# Recognizing the strands of a bacterial cupin

A surface made of β-strands poses a mixed chemical problem: nonpolar side chains lie beside charged ones, and a binder must cover the former without leaving the latter short of water or partners. Here an antibody Fv faces such a surface on a bacterial (S)-ureidoglycine aminohydrolase cupin domain-containing protein.

Target sequence: MPAHILENAATLDPATFTDWGTVSKPIGEPVSKQSGLIFFQNDDKTSEMGLWQCTPGTWRCEVSKDEFFYVLDGRAVYTEDDGTVKKISAGMTCAFPAGWKGDCTVVETIRKVYMVR

Starting Fv: VH: EVQLVESGGGLVQPGGSLRLSCAASGFTFSSYWMNWVRQAPGKGLEWVGEIESKSSDYTTHYAESVKGRFTISRDDSKNSLYLQMNSLKTEDTAVYYCARLLIYKDKKRKVLTALDPWGQGTTVTVSS VL: DIVMTQTPLSLSVTPGQPASISCKSSQSLLFAGFPGSLNWVLQKPGQSPQRLIYEISKRGSGVPDRFSGSGSGTDFTLKISRVEAEDVGVYYCMQSLFLYTFGQGTKLEIK

Modelled complex:
């Protein structure tokens, strides 16, 4: 099995990203739009690693797989259903367990390197 | 009754270090996010940084102007907030305030709205 | 960073007359789930800052009802219906949508 390497993740031209459309459960305006690239996916496609970029907006977010990510740029606020607020910006490492639910608000376009499983 | 008292200010040379303290009383300190805000002589207010509560993993946030030089910490057992300032510059000269982030409950979510209360401030002077 | 711009920067008012201070943000503060990320802070002469208005229009404890806040999106206003001598000081707007940014301040003086 070869190793997979993604260089210059923070500075990659977003023109190289695939349009992933709007977020699935938007709340009000603006409506967030997603783009990204998957640089590794296992054979049965149950896990993946990639870059994700998202424009400002709020949406209902439900995490179906464990997600690890590192924020390369941008600003977001996650509000958990128990009322807990988490502010997220460049340089932060985050883990969201499968079954996490809440509202996600991107305040400034965010880019993250992520892994889901 | 709710009170914040800063201490540790003084005169320091550029490149030096200083540690500020903020003693809290009259509220459950461990439940609140805490902030440092500064005011240079004759100037407006400038946010310095924030530390979250234990339930939010004590996450810290910093203004770009101080990132890498300043470190915020807290000791919940002593109801105390700290600001470690390293590599000080003349532009860091200011009165430093600690402030509590007011948390409001709206529709069973916490709404993080305002800084209340503020301490009395402690003066840091950075000059050769 | 979200830049907050206040106008005017200085205001001289006859006692009993109204006063109005404008605050504009460089981006909208209106997001679902964030019902009011705009605050007003007062610093009276020789004192530390104190909360005045939070969530755009809610008065802090002990703040007289002659103070009112309004606005949405990028445009916000603090009004004092009848200025009193105790109202002198510097008024700052502050966004709390993501971290905190203050306006430049508006110095209120009595004529």
């Amino acid at each position: 099995m070869p190793a997979h390497i993604l260089e210059n993740a923070a500075t990659l031209d977003p023109a190289t990203f695939t349009d992933w459309g709007t977020v699935s459960k938007p709340i009000g305006e603006p409506v967030s739009k997603q783009s990204g690239l998957i640089f590794f996916q296992n054979d049965d496609k149950t896990s993946e690693m990639g870059l994700w970029q998202c424009t400002p907006g709020t949406w209902r977010c439900e995490v179906s797989k464990d997600e690890f990510f590192y924020v390369l740029d941008g600003r977001a606020v996650y509000t958990e259903d128990d009322g807990t607020v988490k502010k997220i910006s460049a340089g932060m490492t985050c883990a969201f367990p499968a079954g996490w639910k809440g509202d996600c608000t991107v305040v400034e376009t965010i880019r993250k390197v992520y892994m889901v499983r | 009754e709710v009170q914040l008292v800063e201490s540790g200010g003084g005169l320091v040379q550029p490149g030096g270090s200083l540690r500020l303290s903020c003693a809290a009383s009259g509220f459950t300190f461990s439940s609140y996010w805490m902030n440092w805000v500064r005011q240079a002589p004759g100037k407006g207010l400038e946010w310095v940084g924030e530390i979250e509560s234990k339930s939010s993993d004590y996450t810290t946030h910093y203004a770009e102007s101080v990132k890498g030089r300043f470190t915020i910490s807290r000791d919940d057992s002593k109801n105390s907030l700290y600001l470690q300032m390293n590599s000080l510059k003349t532009e860091d000269t200011a009165v430093y305030y600690c402030a509590r982030l007011l948390i409001y409950k709206d529709k069973k979510r916490k709404v993080l709205t305002a800084l209340d209360p503020w301490g009395q401030g402690t003066t840091v002077t950075v000059s050769s | 960073d979200i830049v907050m711009t206040q106008t005017p920067l200085s205001l001289s008012v006859t006692p009993g007359q109204p006063a109005s201070i404008s605050c504009k943000s460089s981006q909208s503060l209106l997001f679902a789930g964030f019902p009011g990320s705009l605050n007003w802070v007062l610093q009276k002469p020789g004192q530390s800052p104190q909360r005045l208005i939070y969530e755009i229009s809610k008065r802090g404890s002990g703040v007289p009802d002659r103070f009112s806040g309004s606005g949405s999106g990028t445009d916000f206003t603090l009004k004092i219906s009848r200025v009193e001598a105790e109202d002198v000081g510097v008024y700052y707007c502050m966004q709390s949508l993501f971290l905190y940014t203050f306006g430049q301040g508006t110095k209120l003086e009595i004529k």

All structures and binding outcomes here are computed, not measured. Numbering is sequential along each chain.

At the start, heavy-chain E50 and light-chain Y100 make polar contacts with target K87. Light-chain F98 lies across the target's strands, while light-chain F31 reaches the loops around target P30 and P56. This design is the first reference, the running best against which a variant is judged.

## 1. Heavy-chain 109 and 110, light-chain 31

Provided heavy-chain R to N at position 109, K to Q at 110 and light-chain F to Y at 31 are present, the binder's predicted hold stays about the same. N109 gives up the salt bridge to target D103. Y31 keeps target P30, G57 and T105 but loses P56, while heavy-chain I103 gains target V85. The bridge appears dispensable in this combination, and the reference stands.

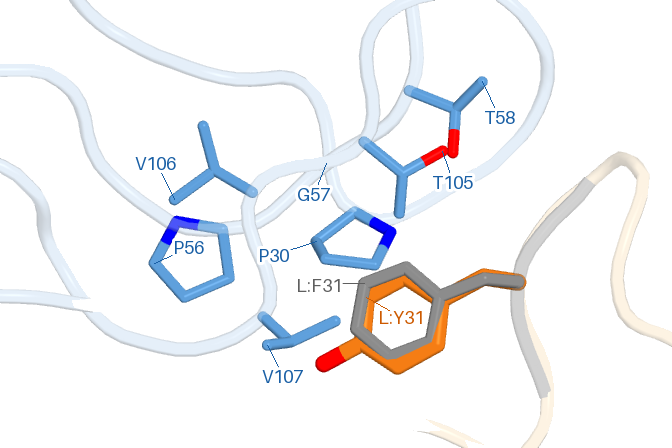
Light-chain F to Y at position 31, with the old side chain gray, the new one orange and target residues, including P30, P56 and T105, blue. Each close-up shows one of several predicted models, with close polar atoms joined by dashes; only those that persist from model to model count as bonds in the text.

## 2. Heavy-chain 55 and 108

Binding after heavy-chain S to A at position 55 and K to G at 108 is predicted to be far weaker. S55 only grazes target K86, and K108 has no lasting partner. The variant cannot be placed reliably, a result these sparse contacts do not explain.

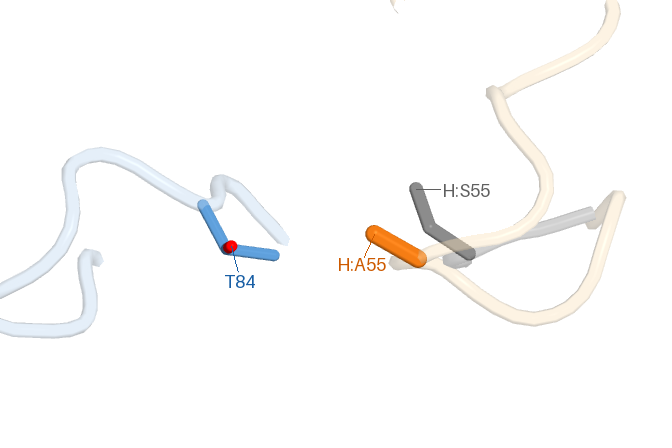
Heavy-chain S to A at position 55, near target T84.

## 3. Light-chain 37, 56 and 57

Given light-chain S to L at position 37, I to K at 56 and S to G at 57, the model expects diminished binding. None of the original residues steadily touches the target, and the variant's placement is uncertain. An indirect effect on loop shape is possible.

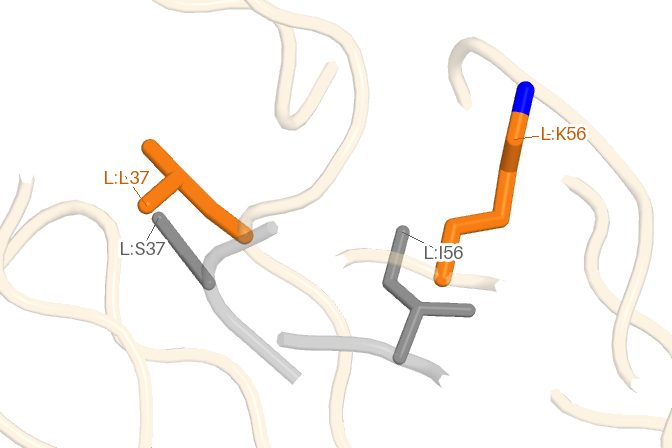
Light-chain S to L at position 37 and I to K at 56, with no target residue close enough to draw.

## 4. Heavy-chain 52 and 110, light-chain 34

With heavy-chain E to L at position 52, K to S at 110 and light-chain F to V at 34, the predicted hold loosens greatly. In the reference, E52 skims target V85 and K87, F34 rests on target V77 and T105, and K110 is unengaged. No dependable complex emerges, and the replacements' effects cannot be separated.

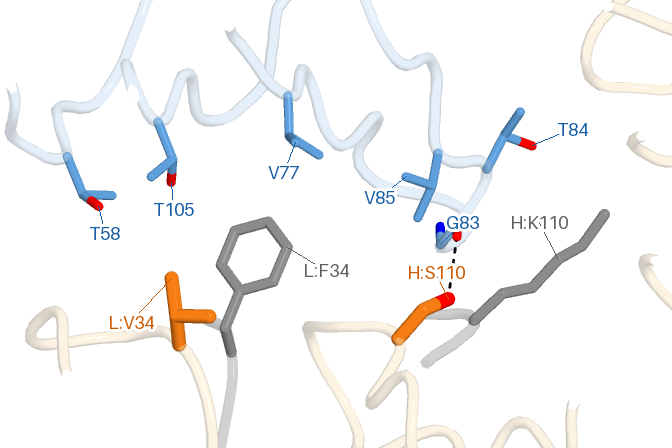
Light-chain F to V at position 34 and heavy-chain K to S at 110, with target V77, G83, V85 and T105.

## 5. Heavy-chain 109, light-chain 97 and 98

Binding after heavy-chain R to S at position 109, with light-chain L to I at 97 and F to H at 98, is computed to be much weaker. In the reference, R109 pairs with target D103, L97 touches target V107, and F98 spans target R75, V77, K87, I88, S89 and V107. Polar histidine may cover that patch poorly, although the new geometry is unresolved.

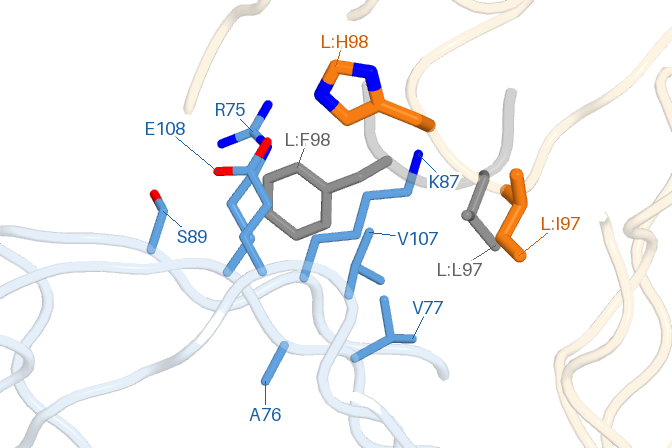
Light-chain F to H at position 98 and L to I at 97, with target R75, V77, K87 and V107.

## 6. Heavy-chain 33 and 108, light-chain 34

Given heavy-chain W to F at position 33, K to G at 108 and light-chain F to T at 34, the model expects improved binding. F33 still meets target V85 and K87, suggesting that the smaller ring suffices. T34 leaves target V77 and only brushes T105, while light-chain A32 shifts its packing from target T58 to G28. G108, also present in variant 2, makes no steady contact. These contacts do not clearly explain the gain, but all three replacements enter the reference.

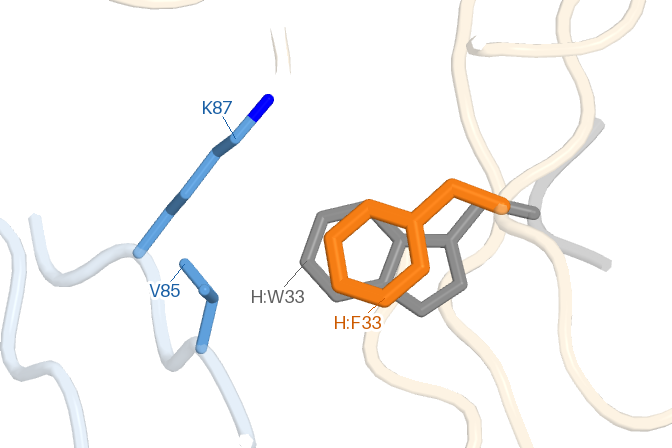
Heavy-chain W to F at position 33, beside target V85 and K87.

## 7. Heavy-chain 52 and 57

Provided heavy-chain E to Y at position 52 and D to E at 57 are present, the modelled hold loosens sharply. In the reference, E52 lightly touches target V85, K86 and K87, and D57 forms a salt bridge with target K86. A bulky ring or a longer acid might disturb this arrangement, but there is no trustworthy structure to tell.

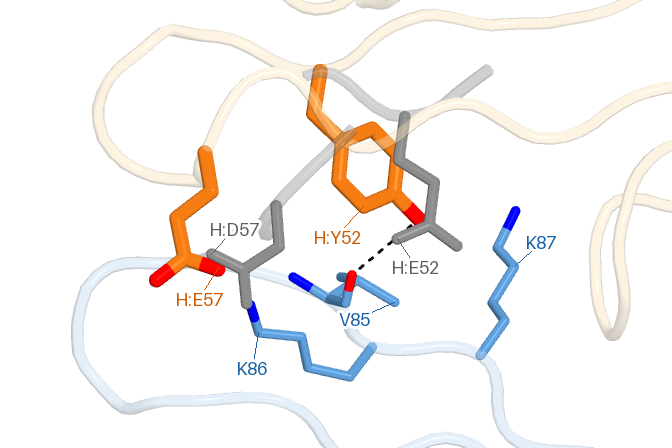
Heavy-chain E to Y at position 52 and D to E at 57, with target V85, K86 and K87.

## 8. Heavy-chain 33, 52 and 110

Binding after heavy-chain F to W at position 33, E to L at 52 and K to S at 110 is predicted to be far weaker. F33 and E52 originally adjoin target V85 and K87, and K110 leans on target G83. The variant finds no convincing orientation. It shares W33, L52 and S110 with variant 4, so suspicion falls on the combination.

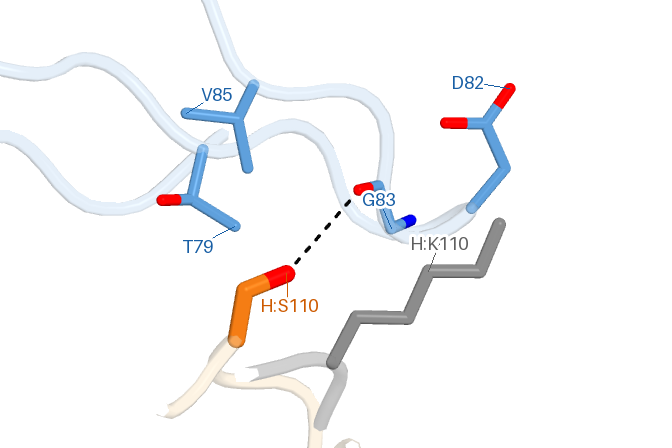
Heavy-chain K to S at position 110, near target T79, G83 and V85.

## 9. Heavy-chain 110, light-chain 31 and 100

Given heavy-chain K to I at position 110, with light-chain F to R at 31 and Y to W at 100, the model expects diminished binding. I110 keeps target G83 and adds T79. However, R31 merely grazes target E29 and T105, where the ring covers P30, P56, G57 and T105. W100, lacking tyrosine's hydroxyl, loses the hydrogen bond to target K87. These losses plausibly outweigh the gains.

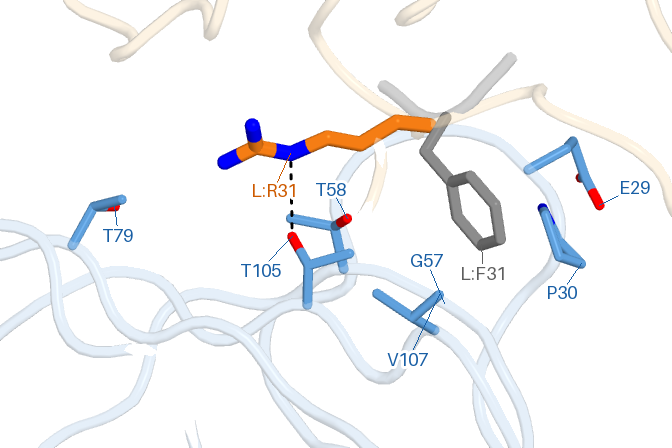
Light-chain F to R at position 31, with target E29, P30 and T105.

## 10. Heavy-chain 50, light-chain 31 and 97

With heavy-chain E to G at position 50, plus light-chain F to L at 31 and L to I at 97, the predicted hold loosens greatly. Glycine cannot supply E50's salt bridge to target K87, leucine removes the ring beside target P30, and isoleucine reshapes a residue touching target V107. Any could contribute, since the variant's placement is unsettled.

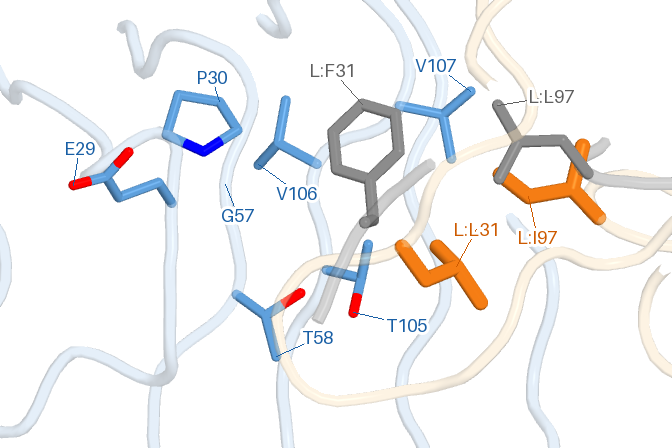
Light-chain F to L at position 31 and L to I at 97, with target P30, T105 and V107.

## 11. Light-chain 35, 37 and 96

Binding after light-chain P to K at position 35, S to G at 37 and S to V at 96 is predicted to be stronger. None steadily contacts the target, before or after. Elsewhere, heavy-chain E52 gains a hydrogen bond to the backbone of target K87, the backbone of light-chain F98 bonds to that same residue, and heavy-chain T59 meets target M92. Light-chain A32 loses its bond to target T58. The benefit probably comes through repositioned loops, and this variant becomes the reference.

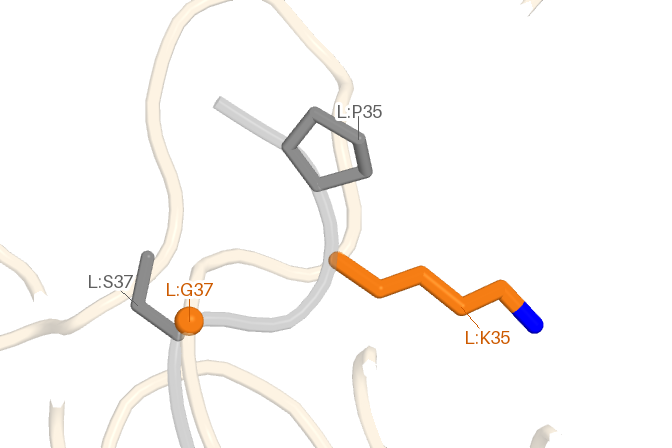
Light-chain P to K at position 35 and S to G at 37, with no target residue close enough to draw.

## 12. Heavy-chain 33 and 59, light-chain 31

Given heavy-chain F to D at position 33, T to I at 59 and light-chain F to L at 31, the model expects diminished binding. D33 trades contact with target V85 for a salt bridge to K87, and I59 adds target K86. L31 keeps target P30 and V107 but loses P56, G57 and T105, while light-chain F98 loses its backbone bond. The new charge pair apparently cannot repay these losses.

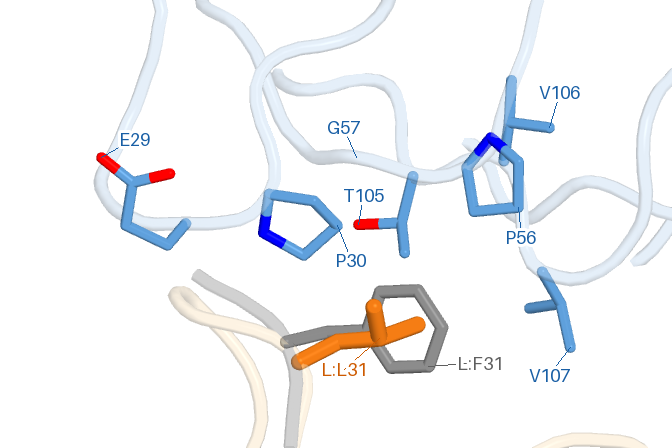
Light-chain F to L at position 31, with target P30, P56, G57, T105 and V107.

## 13. Heavy-chain 109 and 112, light-chain 33

Provided heavy-chain R to M at position 109, L to A at 112 and light-chain G to R at 33 are present, the computed hold loosens sharply. Methionine cannot form the bridge to target D103, but variant 1 tolerates that loss. L112 only skims target V85 and K87, and G33 has no steady partner. With the new complex poorly defined, the cause remains open.

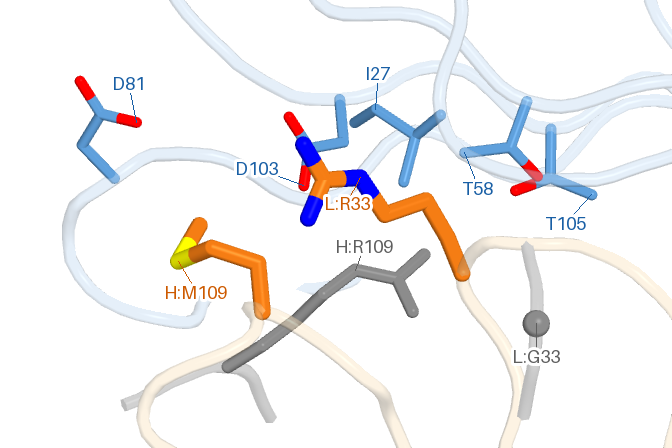
Light-chain G to R at position 33 and heavy-chain R to M at 109, laid onto the reference pose near target I27, T58, D81 and D103.

## 14. Heavy-chain 101 and 110

Binding after heavy-chain L to M at position 101 and K to G at 110 is modelled as stronger. Where K110 rests against target G83, G110 forms a backbone-to-backbone hydrogen bond with it, perhaps helped by glycine's conformational freedom. Heavy-chain T59 loses target M92. Position 101 has no steady target contact either way but may act indirectly. Both replacements join the reference.

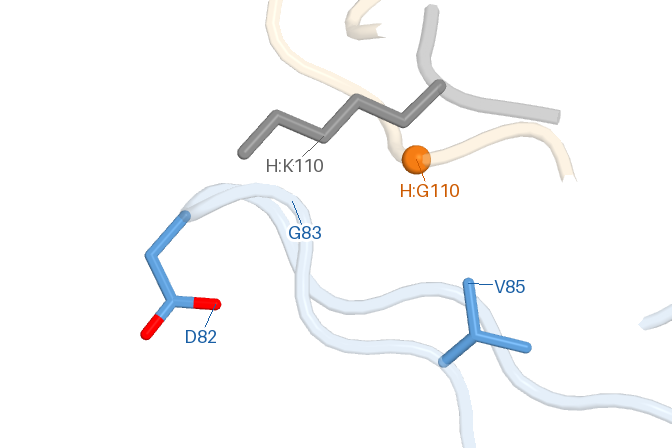
Heavy-chain K to G at position 110, beside target D82, G83 and V85.

## 15. Heavy-chain 52, 107 and 113

Given heavy-chain E to L at position 52, K to G at 107 and T to S at 113, the model expects essentially unaltered binding. L52 still lies against target K87 but loses the hydrogen bond, while positions 107 and 113 remain unengaged. Light-chain A32 regains target T58, and heavy-chain L112 loses target V85. Leucine at 52 is thus tolerated here, despite variants 4 and 8. The reference stands.

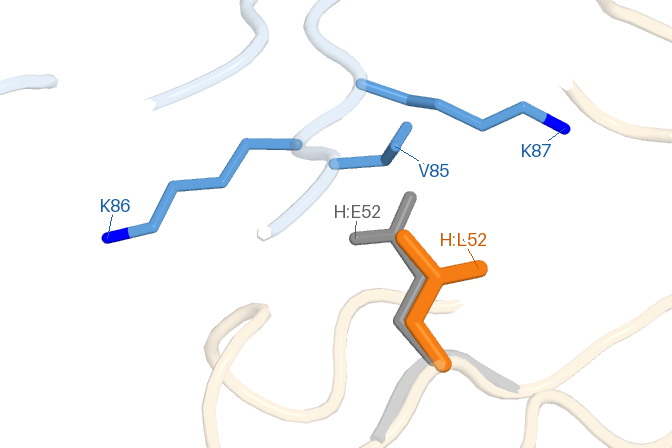
Heavy-chain E to L at position 52, with target V85, K86 and K87.

## What the predictions favor

Variant 14 is the best design, with predicted binding far stronger than at the start and a confidently modelled interface. It carries heavy-chain F33, M101, G108 and G110, and light-chain T34, K35, G37 and V96.

Final Fv: VH: EVQLVESGGGLVQPGGSLRLSCAASGFTFSSYFMNWVRQAPGKGLEWVGEIESKSSDYTTHYAESVKGRFTISRDDSKNSLYLQMNSLKTEDTAVYYCARMLIYKDKGRGVLTALDPWGQGTTVTVSS VL: DIVMTQTPLSLSVTPGQPASISCKSSQSLLFAGTKGGLNWVLQKPGQSPQRLIYEISKRGSGVPDRFSGSGSGTDFTLKISRVEAEDVGVYYCMQVLFLYTFGQGTKLEIK

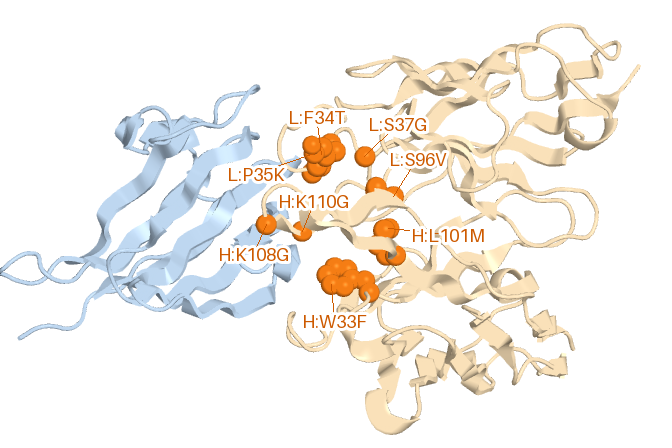
The final complex, with the target pale blue, the binder pale orange and side chains that differ from the start as orange spheres.

The predictions favor aromatic cover: light-chain F98 over target V77, I88 and V107, phenylalanine or tyrosine at light-chain 31 beside target P30, and heavy-chain F33 on target V85. They also favor partners for the target's charges. Target K87 receives heavy-chain E50 and light-chain Y100, target K86 receives heavy-chain D57, and target R75 receives light-chain D1. Heavy-chain R109 pairs with target D81 and D103, though it, like heavy-chain E52, is replaceable in some settings. Glycines at heavy-chain 108 and 110 suit backbone bonding to target G83.

Because replacements come in groups, individual preferences remain inferences. Within that limit, the predictions argue against nonaromatic residues at light-chain 31, histidine at light-chain 98, removing the acid at heavy-chain 50 or the hydroxyl at light-chain 100, and trading nonpolar cover for another salt bridge.